# Shaping a nanobody against a TetR family regulator

The target is a TetR family transcriptional regulator.

Target sequence: MTRDAGRPLRADAQRNRDKILAAAVRVFTEEGLDAHFERIAREAGVGTGTLYRNFPTREALIEAAYRNEVARLCDAVPGLLAAMSPPEALRAWTRRFIDYATAKLGMADALRAVVSAGTNPYADSHKMIQAALSSLMDANTAAGTIRSDISPTDMFAALAGIALTSAKPEQREQAERLLDLTLDGLKAAPSRLPGN

Starting nanobody, numbered sequentially along its chain: QVQLVESGGGLVQPGGSLRLSCVDSRSLVEYLIANWYRQAPGKERELVAALSVFDRTLYADSVKGRFTISRDNAKNTVYLQMRDLKPEDTAVYYCNLDNLLMEEDSPWGQGTQVTVSS

The two are predicted to dock like this:
Amino acid sequence: MTRDAGRPLRADAQRNRDKILAAAVRVFTEEGLDAHFERIAREAGVGTGTLYRNFPTREALIEAAYRNEVARLCDAVPGLLAAMSPPEALRAWTRRFIDYATAKLGMADALRAVVSAGTNPYADSHKMIQAALSSLMDANTAAGTIRSDISPTDMFAALAGIALTSAKPEQREQAERLLDLTLDGLKAAPSRLPGN
Amino acid sequence: QVQLVESGGGLVQPGGSLRLSCVDSRSLVEYLIANWYRQAPGKERELVAALSVFDRTLYADSVKGRFTISRDNAKNTVYLQMRDLKPEDTAVYYCNLDNLLMEEDSPWGQGTQVTVSS
């Protein structure tokens, strides 16, 4: 294996943090508050010393893992819009929203510990996610690919409802069918009420 | 301004059992995180049990092995089965239903009193 001369040490540290946070989501989902740092380190493929240096407390790790899930969802928007059409980007993002929602629901016990420690891990998450969704919807409206009479707030509620009612892994195909039904509804012309 | 209705409390002897119930007719308990809290006089409200959307349970150390949280989706009801009750379990018990995805939880209800006589 050839070492990359000049590669920033920050990139290696970021990859370690990303692996740790992904492993933390899985382990906290399975073990709740009983989750052990050693298992998280093992699943992340890092040493336990590295884990403790990055996350000195359980609550710090839980909060960072949740905030990373929010950031990954929201920060995906520019890359999706650069790589594909607005309707394809919106569709891809709705799948990521289901992944995010499933992770949040799986971490419920762990997130309770952060709240009990006096931190609001949810600060700004709704606002950030609705802004990301609004950006995708604006791109689609500008492209003429969706109707202009559906608010990001209503769309978020629809996505959250689908995620909540189809949260189990065996329901993933149902979730995706419901997402596509919703997206097809966005392509329809705005409803007009017939006269009497 | 709908409140949960907790019920099933009462006076019991040490070692006794009670089953608490929680209903909120405006919510589907199947899709919400269910929580039971208790508050003894002069103390802070503390979490006793929680049941996630994925049916993971969480219990305070003081009640593990004695209390069981559950839900019956057909009756849209959350339960707290309490066994081997002790005087330190004496408190008002509150139910709370939390929509974690919308970051909304129910207002506190009146609670139900559990008294374990010595």
């Amino acid at each position: 294996m050839t070492r990359d001369a000049g590669r920033p040490l920050r990139a290696d540290a970021q990859r370690n943090r990303d692996k740790i946070l992904a492993a933390a989501v899985r382990v906290f989902t399975e073990e709740g508050l009983d989750a052990h740092f050693e298992r998280i380190a093992r699943e992340a493929g890092v040493g336990t010393g590295t884990l403790y240096r990055n996350f000195p407390t359980r609550e710090a790790l839980i909060e960072a893992a949740y905030r990373n899930e929010v950031a990954r969802l929201c920060d995906a928007v520019p890359g999706l819009l650069a790589a594909m059409s607005p309707p394809e980007a919106l569709r891809a993002w709705t799948r990521r929203f289901i992944d995010y929602a499933t992770a949040k629901l799986g971490m419920a016990d762990a997130l309770r510990a952060v709240v009990s420690a006096g931190t609001n891990p949810y600060a700004d998450s709704h606002k950030m996610i609705q802004a990301a969704l609004s950006s995708l919807m604006d791109a689609n409206t500008a492209a003429g690919t969706i109707r202009s009479d559906i608010s990001p707030t209503d769309m978020f509620a629809a996505l959250a409802g689908i995620a909540l009612t189809s949260a189990k892994p065996e329901q993933r195909e149902q979730a995706e069918r419901l997402l596509d039904l919703t997206l097809d509804g966005l392509k329809a012309a705005p409803s007009r009420l017939p006269g009497n | 301004q709908v409140q949960l209705v907790e019920s099933g409390g009462g006076l019991v002897q040490p070692g006794g059992s009670l089953r608490l119930s929680c209903v909120d007719s405006r919510s589907l308990v199947e899709y919400l995180i269910a929580n039971w809290y208790r508050q003894a006089p002069g103390k802070e409200r503390e979490l006793v049990a929680a049941l996630s959307v994925f049916d993971r349970t969480l219990y305070a150390d003081s009640v593990k092995g004695r209390f069981t949280i559950s839900r019956d989706n057909a009756k849209n009801t959350v339960y707290l089965q309490m066994r081997d009750l002790k005087p330190e379990d004496t408190a008002v018990y509150y139910c709370n239903l939390d929509n974690l995805l919308m970051e909304e939880d129910s207002p506190w209800g009146q609670g139900t009193q559990v008294t374990v006589s010595s």

The structures and binding effects described here may be plausible, but all are computed rather than measured.

## 1. L58→F

In the binder's CDR2 loop, L58 rests against target L33. Does L58→F improve recognition of the target?

No, predicted recognition worsens. The variant has no reliable pose, so contacts cannot explain why. Only improvements are carried forward, and the starting nanobody remains the best design so far.

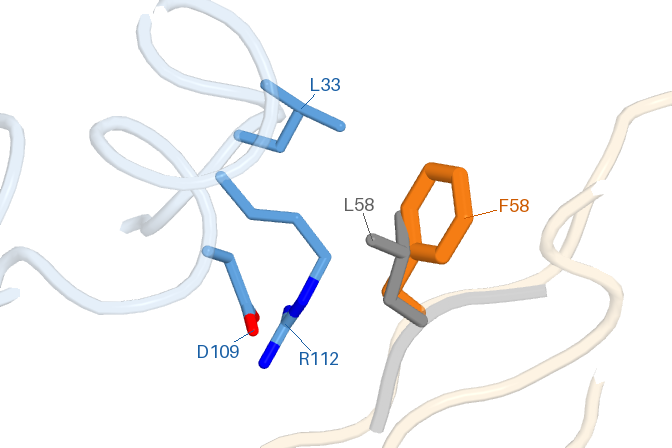
L58→F, with the old side chain in gray, the new one in orange, and target L33, D109 and R112 in blue. Only one of the repeated predictions is pictured each time, with dashes for its possible hydrogen bonds; the text counts only contacts that most of the models share.

## 2. L58→F, D98→Y and L100→I

L58→F returns with two CDR3 substitutions. D98 has no lasting target contact, while L100 lies against target K104, L105, A108 and Y122, its backbone hydrogen-bonded to K104. True or false: the trio weakens binding.

False, predicted binding strengthens, and all three are kept. I100 preserves leucine's contacts, Y98 grazes target Y122, and F58 finds no steady partner. Elsewhere, binder R56 reaches target D109 and binder E103 reaches target H126. The interface may settle slightly differently, but no single substitution can claim the gain.

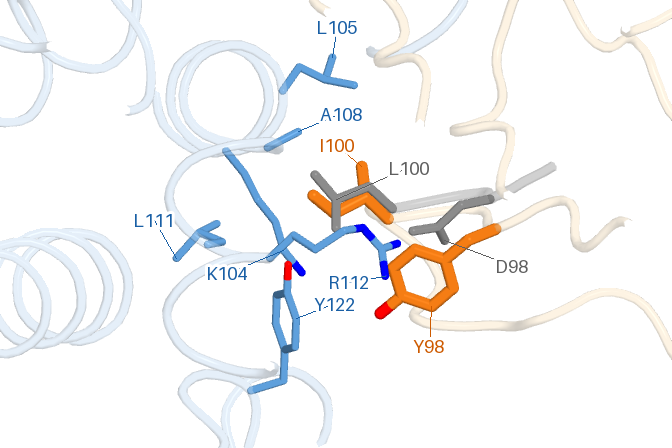
L100→I and D98→Y with target K104, L105, A108 and Y122.

## 3. Y31→I, V53→L and Y98→I

Y31 in CDR1 contacts target L164 and T165, V53 in CDR2 meets target L105, and Y98 skims target Y122. Will the target be bound less tightly after these substitutions?

Yes, much less tightly in the prediction, and no dependable pose emerges. Losing two aromatic rings may matter, but the cause is unresolved.

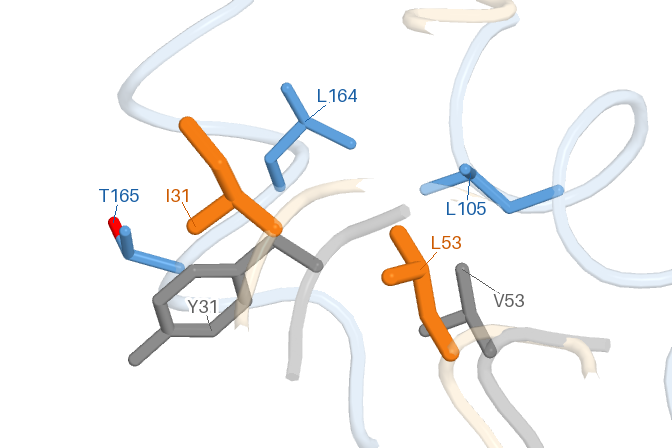
Y31→I and V53→L with target L105, L164 and T165.

## 4. F54→R and E103→D

F54 in CDR2 covers target L105, G106 and A167. E103 in CDR3 forms a salt bridge with target K104, hydrogen-bonds to S125 and touches Y122 and H126. Is binding diminished in this variant?

Yes, modelled binding is diminished. R54 retains only target G106, D103 merely brushes target N120 and A123, and other contacts fall away. Aspartate keeps the charge but is one carbon shorter, probably too short for the salt bridge.

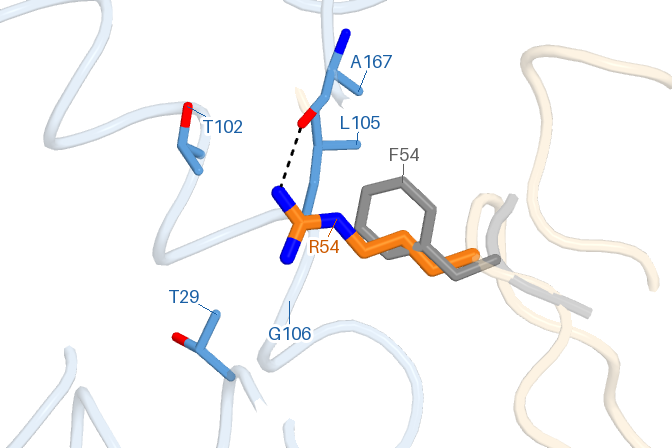
F54→R with target L105, G106 and A167.

## 5. Y98→V, L101→M and M102→L

Within CDR3, Y98 grazes target Y122, L101 nestles among target A101, K104, L105, A160 and L164, and M102 lies on target F156, A157 and A160. Do these substitutions improve recognition?

No, computed recognition worsens. V98 brushes target R112, M101 gains target F97 but loses K104 and L105, and L102 only skims target H126 and A160. Branched leucine may lack the reach that methionine offers at position 102.

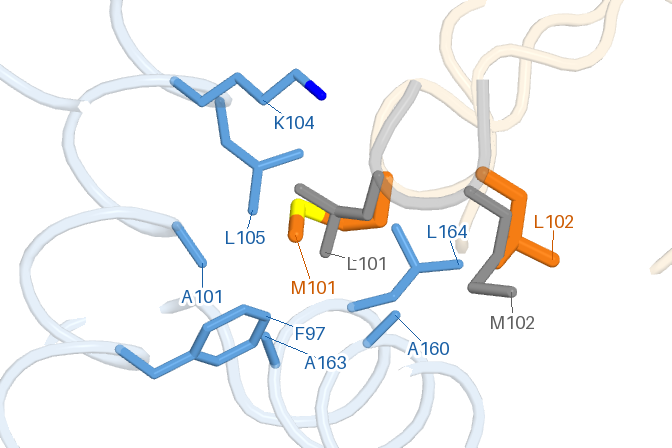
L101→M and M102→L with target F97, A101, A160 and L164.

## 6. N35→T, R56→L and I100→L

N35 in CDR1 lightly touches target R112. R56 in CDR2 hydrogen-bonds to the target backbone at T29 and G106 and contacts G32 and D109, while I100 sits by target K104 and Y122. True or false: this step makes a weaker binder.

True, it is predicted to be weaker. T35 gains a hydrogen bond to target R112, but L100 loses target Y122 and L56 hardly reaches target D109. Leucine cannot replace arginine's hydrogen bonds, a likely part of the cost.

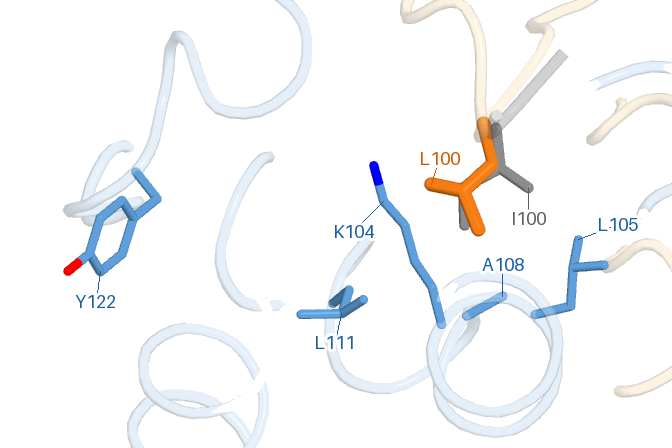
I100→L with target K104, L105, A108 and Y122.

## 7. Y31→Q, R56→N and I100→E

Y31 leans on target L164 and T165, R56 bridges target T29 and G106, and I100 contacts target K104, L105, A108 and Y122. Will these polar replacements loosen the binder's hold?

Yes, the predicted hold is far looser. E100 adds a hydrogen bond to target Y122, but Q31 loses target T165, N56 makes neither bond to the target backbone, and binder E103 loses its bond to target S125. Asparagine is probably too short to stand in for arginine.

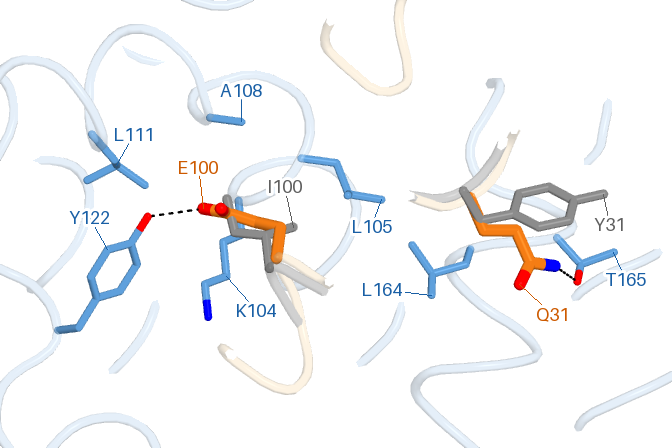
I100→E and Y31→Q with target K104, Y122, L164 and T165.

## 8. A50→E, L101→M and E103→Q

A50 in CDR2 touches target R112, L101 sits between target A101 and L164, and E103 pairs with target K104. Is binding diminished in this variant?

Yes, predicted binding drops sharply, with no trustworthy pose to inspect. Glutamine cannot form a salt bridge, and glutamate may crowd alanine's small space, but both explanations are tentative.

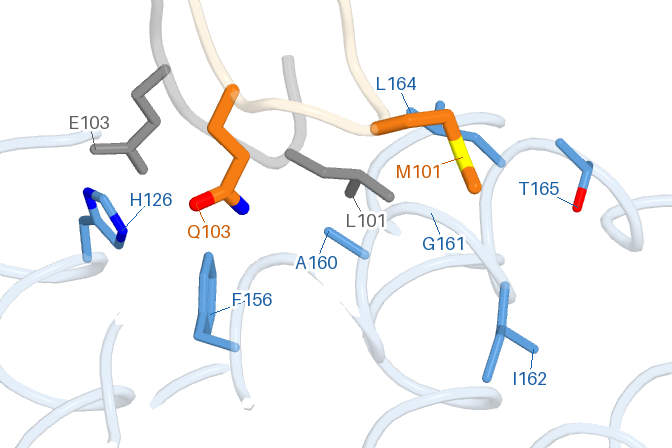
L101→M and E103→Q, overlaid on the earlier design's pose, with target H126, F156, A160 and L164.

## 9. L101→F and E103→P

L101 occupies the largely nonpolar patch around target A101, L105 and L164, and E103 holds target K104 and S125. Does this pair improve recognition?

No, predicted recognition is about the same, so neither is kept. F101 trades target L105 and A160 for A163 and A167, while P103 gives up the salt bridge. Binder framework residue Y37 gains a hydrogen bond to target R112. The gains may simply offset the losses.

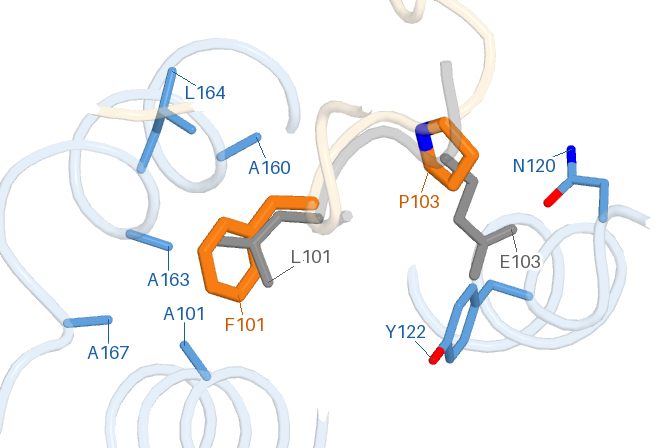
L101→F and E103→P with target A101, Y122, A163, L164 and A167.

## 10. N99→Y and M102→Y

N99 in CDR3 just reaches target L164, and M102 rests on target F156, A157 and A160. True or false: two tyrosines here weaken binding.

True, modelled binding becomes much weaker. The rings may be too bulky, though the pose is too uncertain to tell.

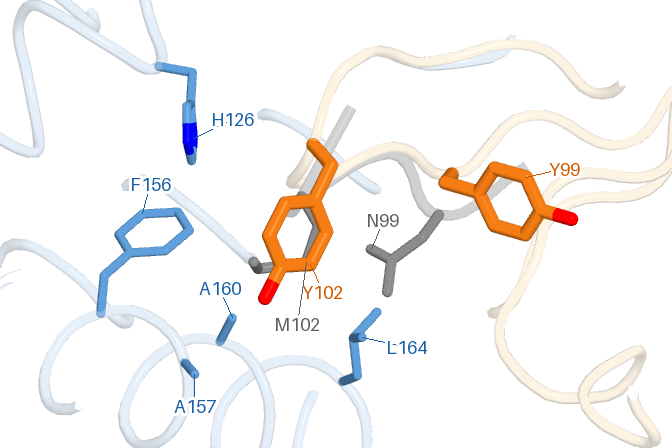
M102→Y and N99→Y with target F156, A157, A160 and L164.

## 11. S52→T

S52 in CDR2 makes glancing contact with target A108. Will the target be bound less tightly after S52→T?

No, it is predicted to be bound far more tightly, making this the best design so far. T52 fits against target A108 and D109, binder F58 now reaches target A113 and S116, and binder Y37 hydrogen-bonds to target R112. Threonine keeps serine's hydroxyl and adds a methyl group, which probably fills a gap and seats the binder against this helix.

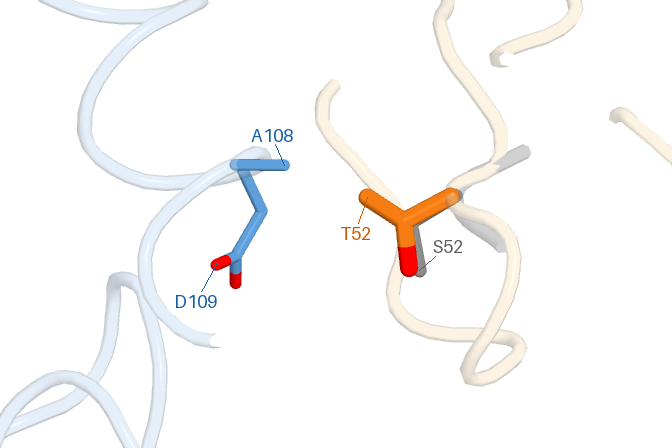
S52→T with target A108 and D109.

## 12. R56→Q

R56 now hydrogen-bonds to the target backbone at T29, E30 and G106 and touches E31, G32 and D109. Is binding diminished in the R56→Q variant?

Yes, computed binding is diminished. Q56 keeps only target G106 and D109, and the contacts just gained by binder Y37 and F58 disappear. Arginine's length and positive charge seem to suit this acidic neighborhood.

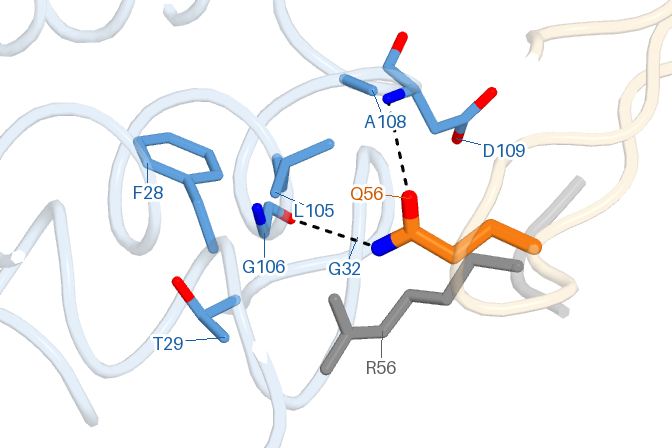
R56→Q with target T29, G32, G106 and D109.

## 13. T52→N, F58→L and E103→D

T52 meets target A108 and D109, F58 spans target L33, R112, A113 and S116, and E103 pairs with target K104. Do these substitutions improve recognition?

No, predicted recognition is far worse. N52 makes only faint contacts, L58 retains just target R112, and D103 loses the salt bridge. Binder R56 also lets go of target G32 and G106. With so much loosening together, the blame cannot be divided.

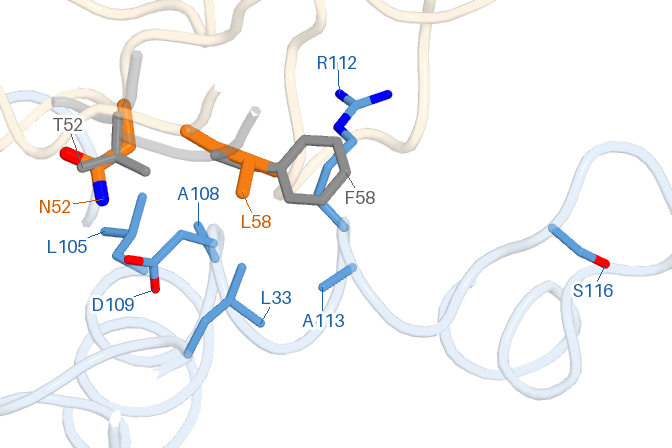
F58→L and T52→N with target L33, A108, D109 and R112.

## 14. R56→S

R56 links the target backbone at T29 and E30 with that at G106. True or false: R56→S makes a weaker binder.

True, and the predicted loss is large. S56 scarcely reaches target D109, and binder Y37 and F58 again lose their added contacts. Glutamine kept one bond to the target backbone and cost less, which suggests that reach matters.

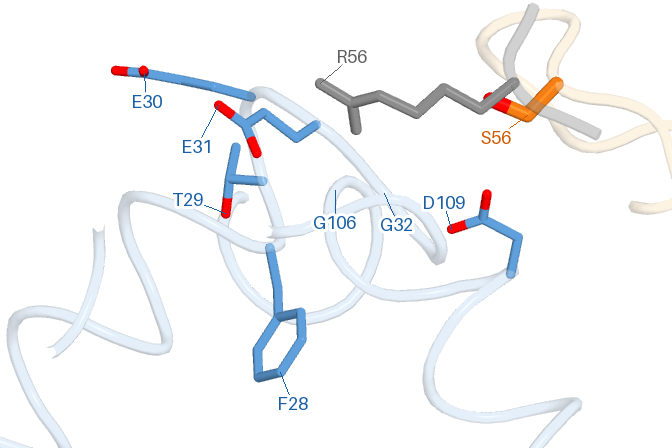
R56→S with target T29, E30, G106 and D109.

## 15. F54→L and L101→Y

F54 lies on target L105, G106 and A167, and L101 contacts target A101, K104, A160 and L164. Will the target be held less tightly after this pair?

No, the modelled hold is tighter, and both join the best design so far. L54 touches target L105 and K168. Y101 keeps leucine's partners, adds target A163 and hydrogen-bonds to the backbone of target A101. Binder Y31 and L32 also gain contact with target L164. Tyrosine plausibly supplies both packing and a polar anchor, though neither substitution is tested alone.

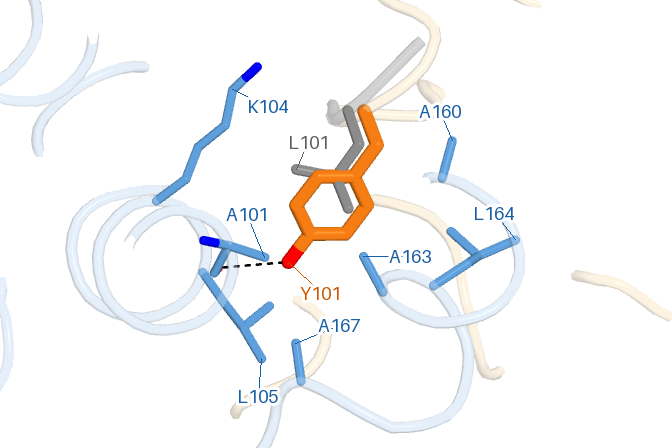
L101→Y with target A101, K104, A160, A163 and L164.

## 16. F58→V and Y101→W

F58 covers target L33, R112, A113 and S116, while Y101 bonds to the backbone of target A101. Is binding diminished in this variant?

Yes, it is expected to be. V58 picks up target D109 but loses R112 and S116. W101 touches more residues, adding target L105 and A167, yet lacks the hydrogen bond. The extra bulk apparently fails to repay these losses.

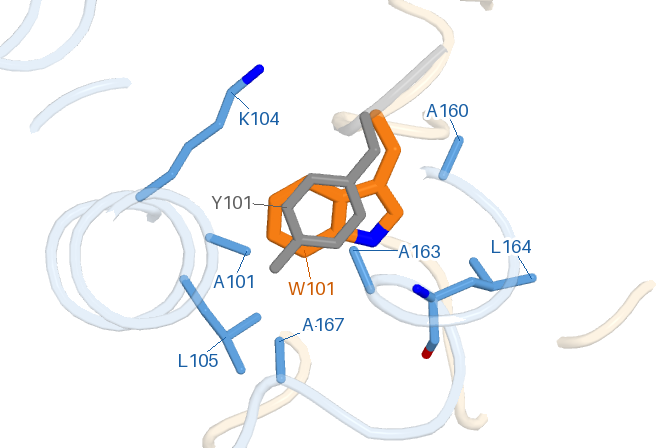
Y101→W with target A101, L105, L164 and A167.

## 17. L54→R and F58→L

L54 contacts target L105 and K168, and F58 stretches from target L33 to S116. Does this pair improve recognition?

No, predicted recognition worsens. R54 hydrogen-bonds to the target backbone at T29 and G106, but binder R56 loses target G106 and G32, and L58 keeps only target R112. The arginines may compete, although R56 suffers the same losses in step 13, which also includes F58→L.

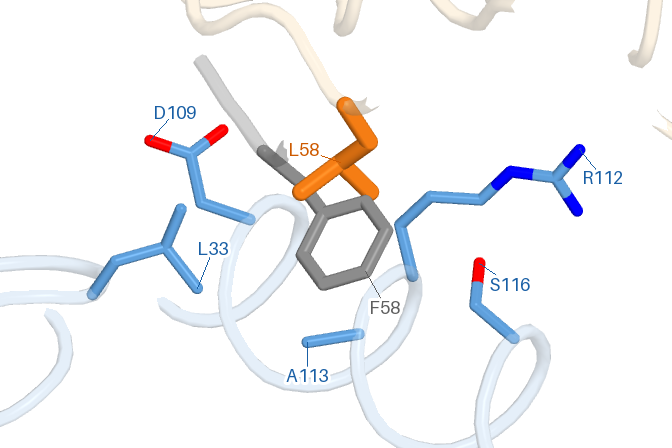
F58→L with target L33, R112, A113 and S116.

## What this target wants from a binder

The best design overall comes from step 15 and is predicted to bind far better than the start, with a confidently modelled interface. It carries S52→T, F54→L, L58→F, D98→Y, L100→I and L101→Y.

Final sequence: QVQLVESGGGLVQPGGSLRLSCVDSRSLVEYLIANWYRQAPGKERELVAALTVLDRTFYADSVKGRFTISRDNAKNTVYLQMRDLKPEDTAVYYCNLYNIYMEEDSPWGQGTQVTVSS

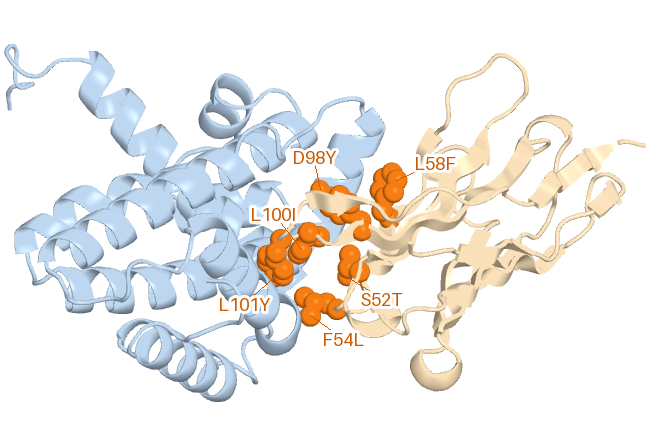
The final complex, with the target in pale blue, the binder in pale orange, and side chains that differ from the start as orange spheres.

In CDR2, the predictions favor threonine at 52 against target A108 and D109, and a long, positive arginine at 56 to reach the target backbone at T29 and G106. Single substitutions support both. Phenylalanine at 58 depends on context: it hurts alone in the starting design, but lies along the target's R112 helix once T52 is present.

In CDR3, they favor a branched hydrophobic residue at 100, tyrosine at 101 between target A101 and L164, flexible methionine at 102 beside target F156, and glutamate at 103 opposite target K104. In CDR1, aromatic Y31 covers target L164 and T165. These preferences are less certain because they come from combined substitutions, and step 9 suggests that losing the salt bridge can be offset.

The predictions argue most clearly against shortening binder R56. Variants that shrink F58 after T52 arrives, replace Y31 or M102, or put aspartate at 103 also fare worse, so keeping a side chain's charge or greasiness may not be enough if its reach and shape change.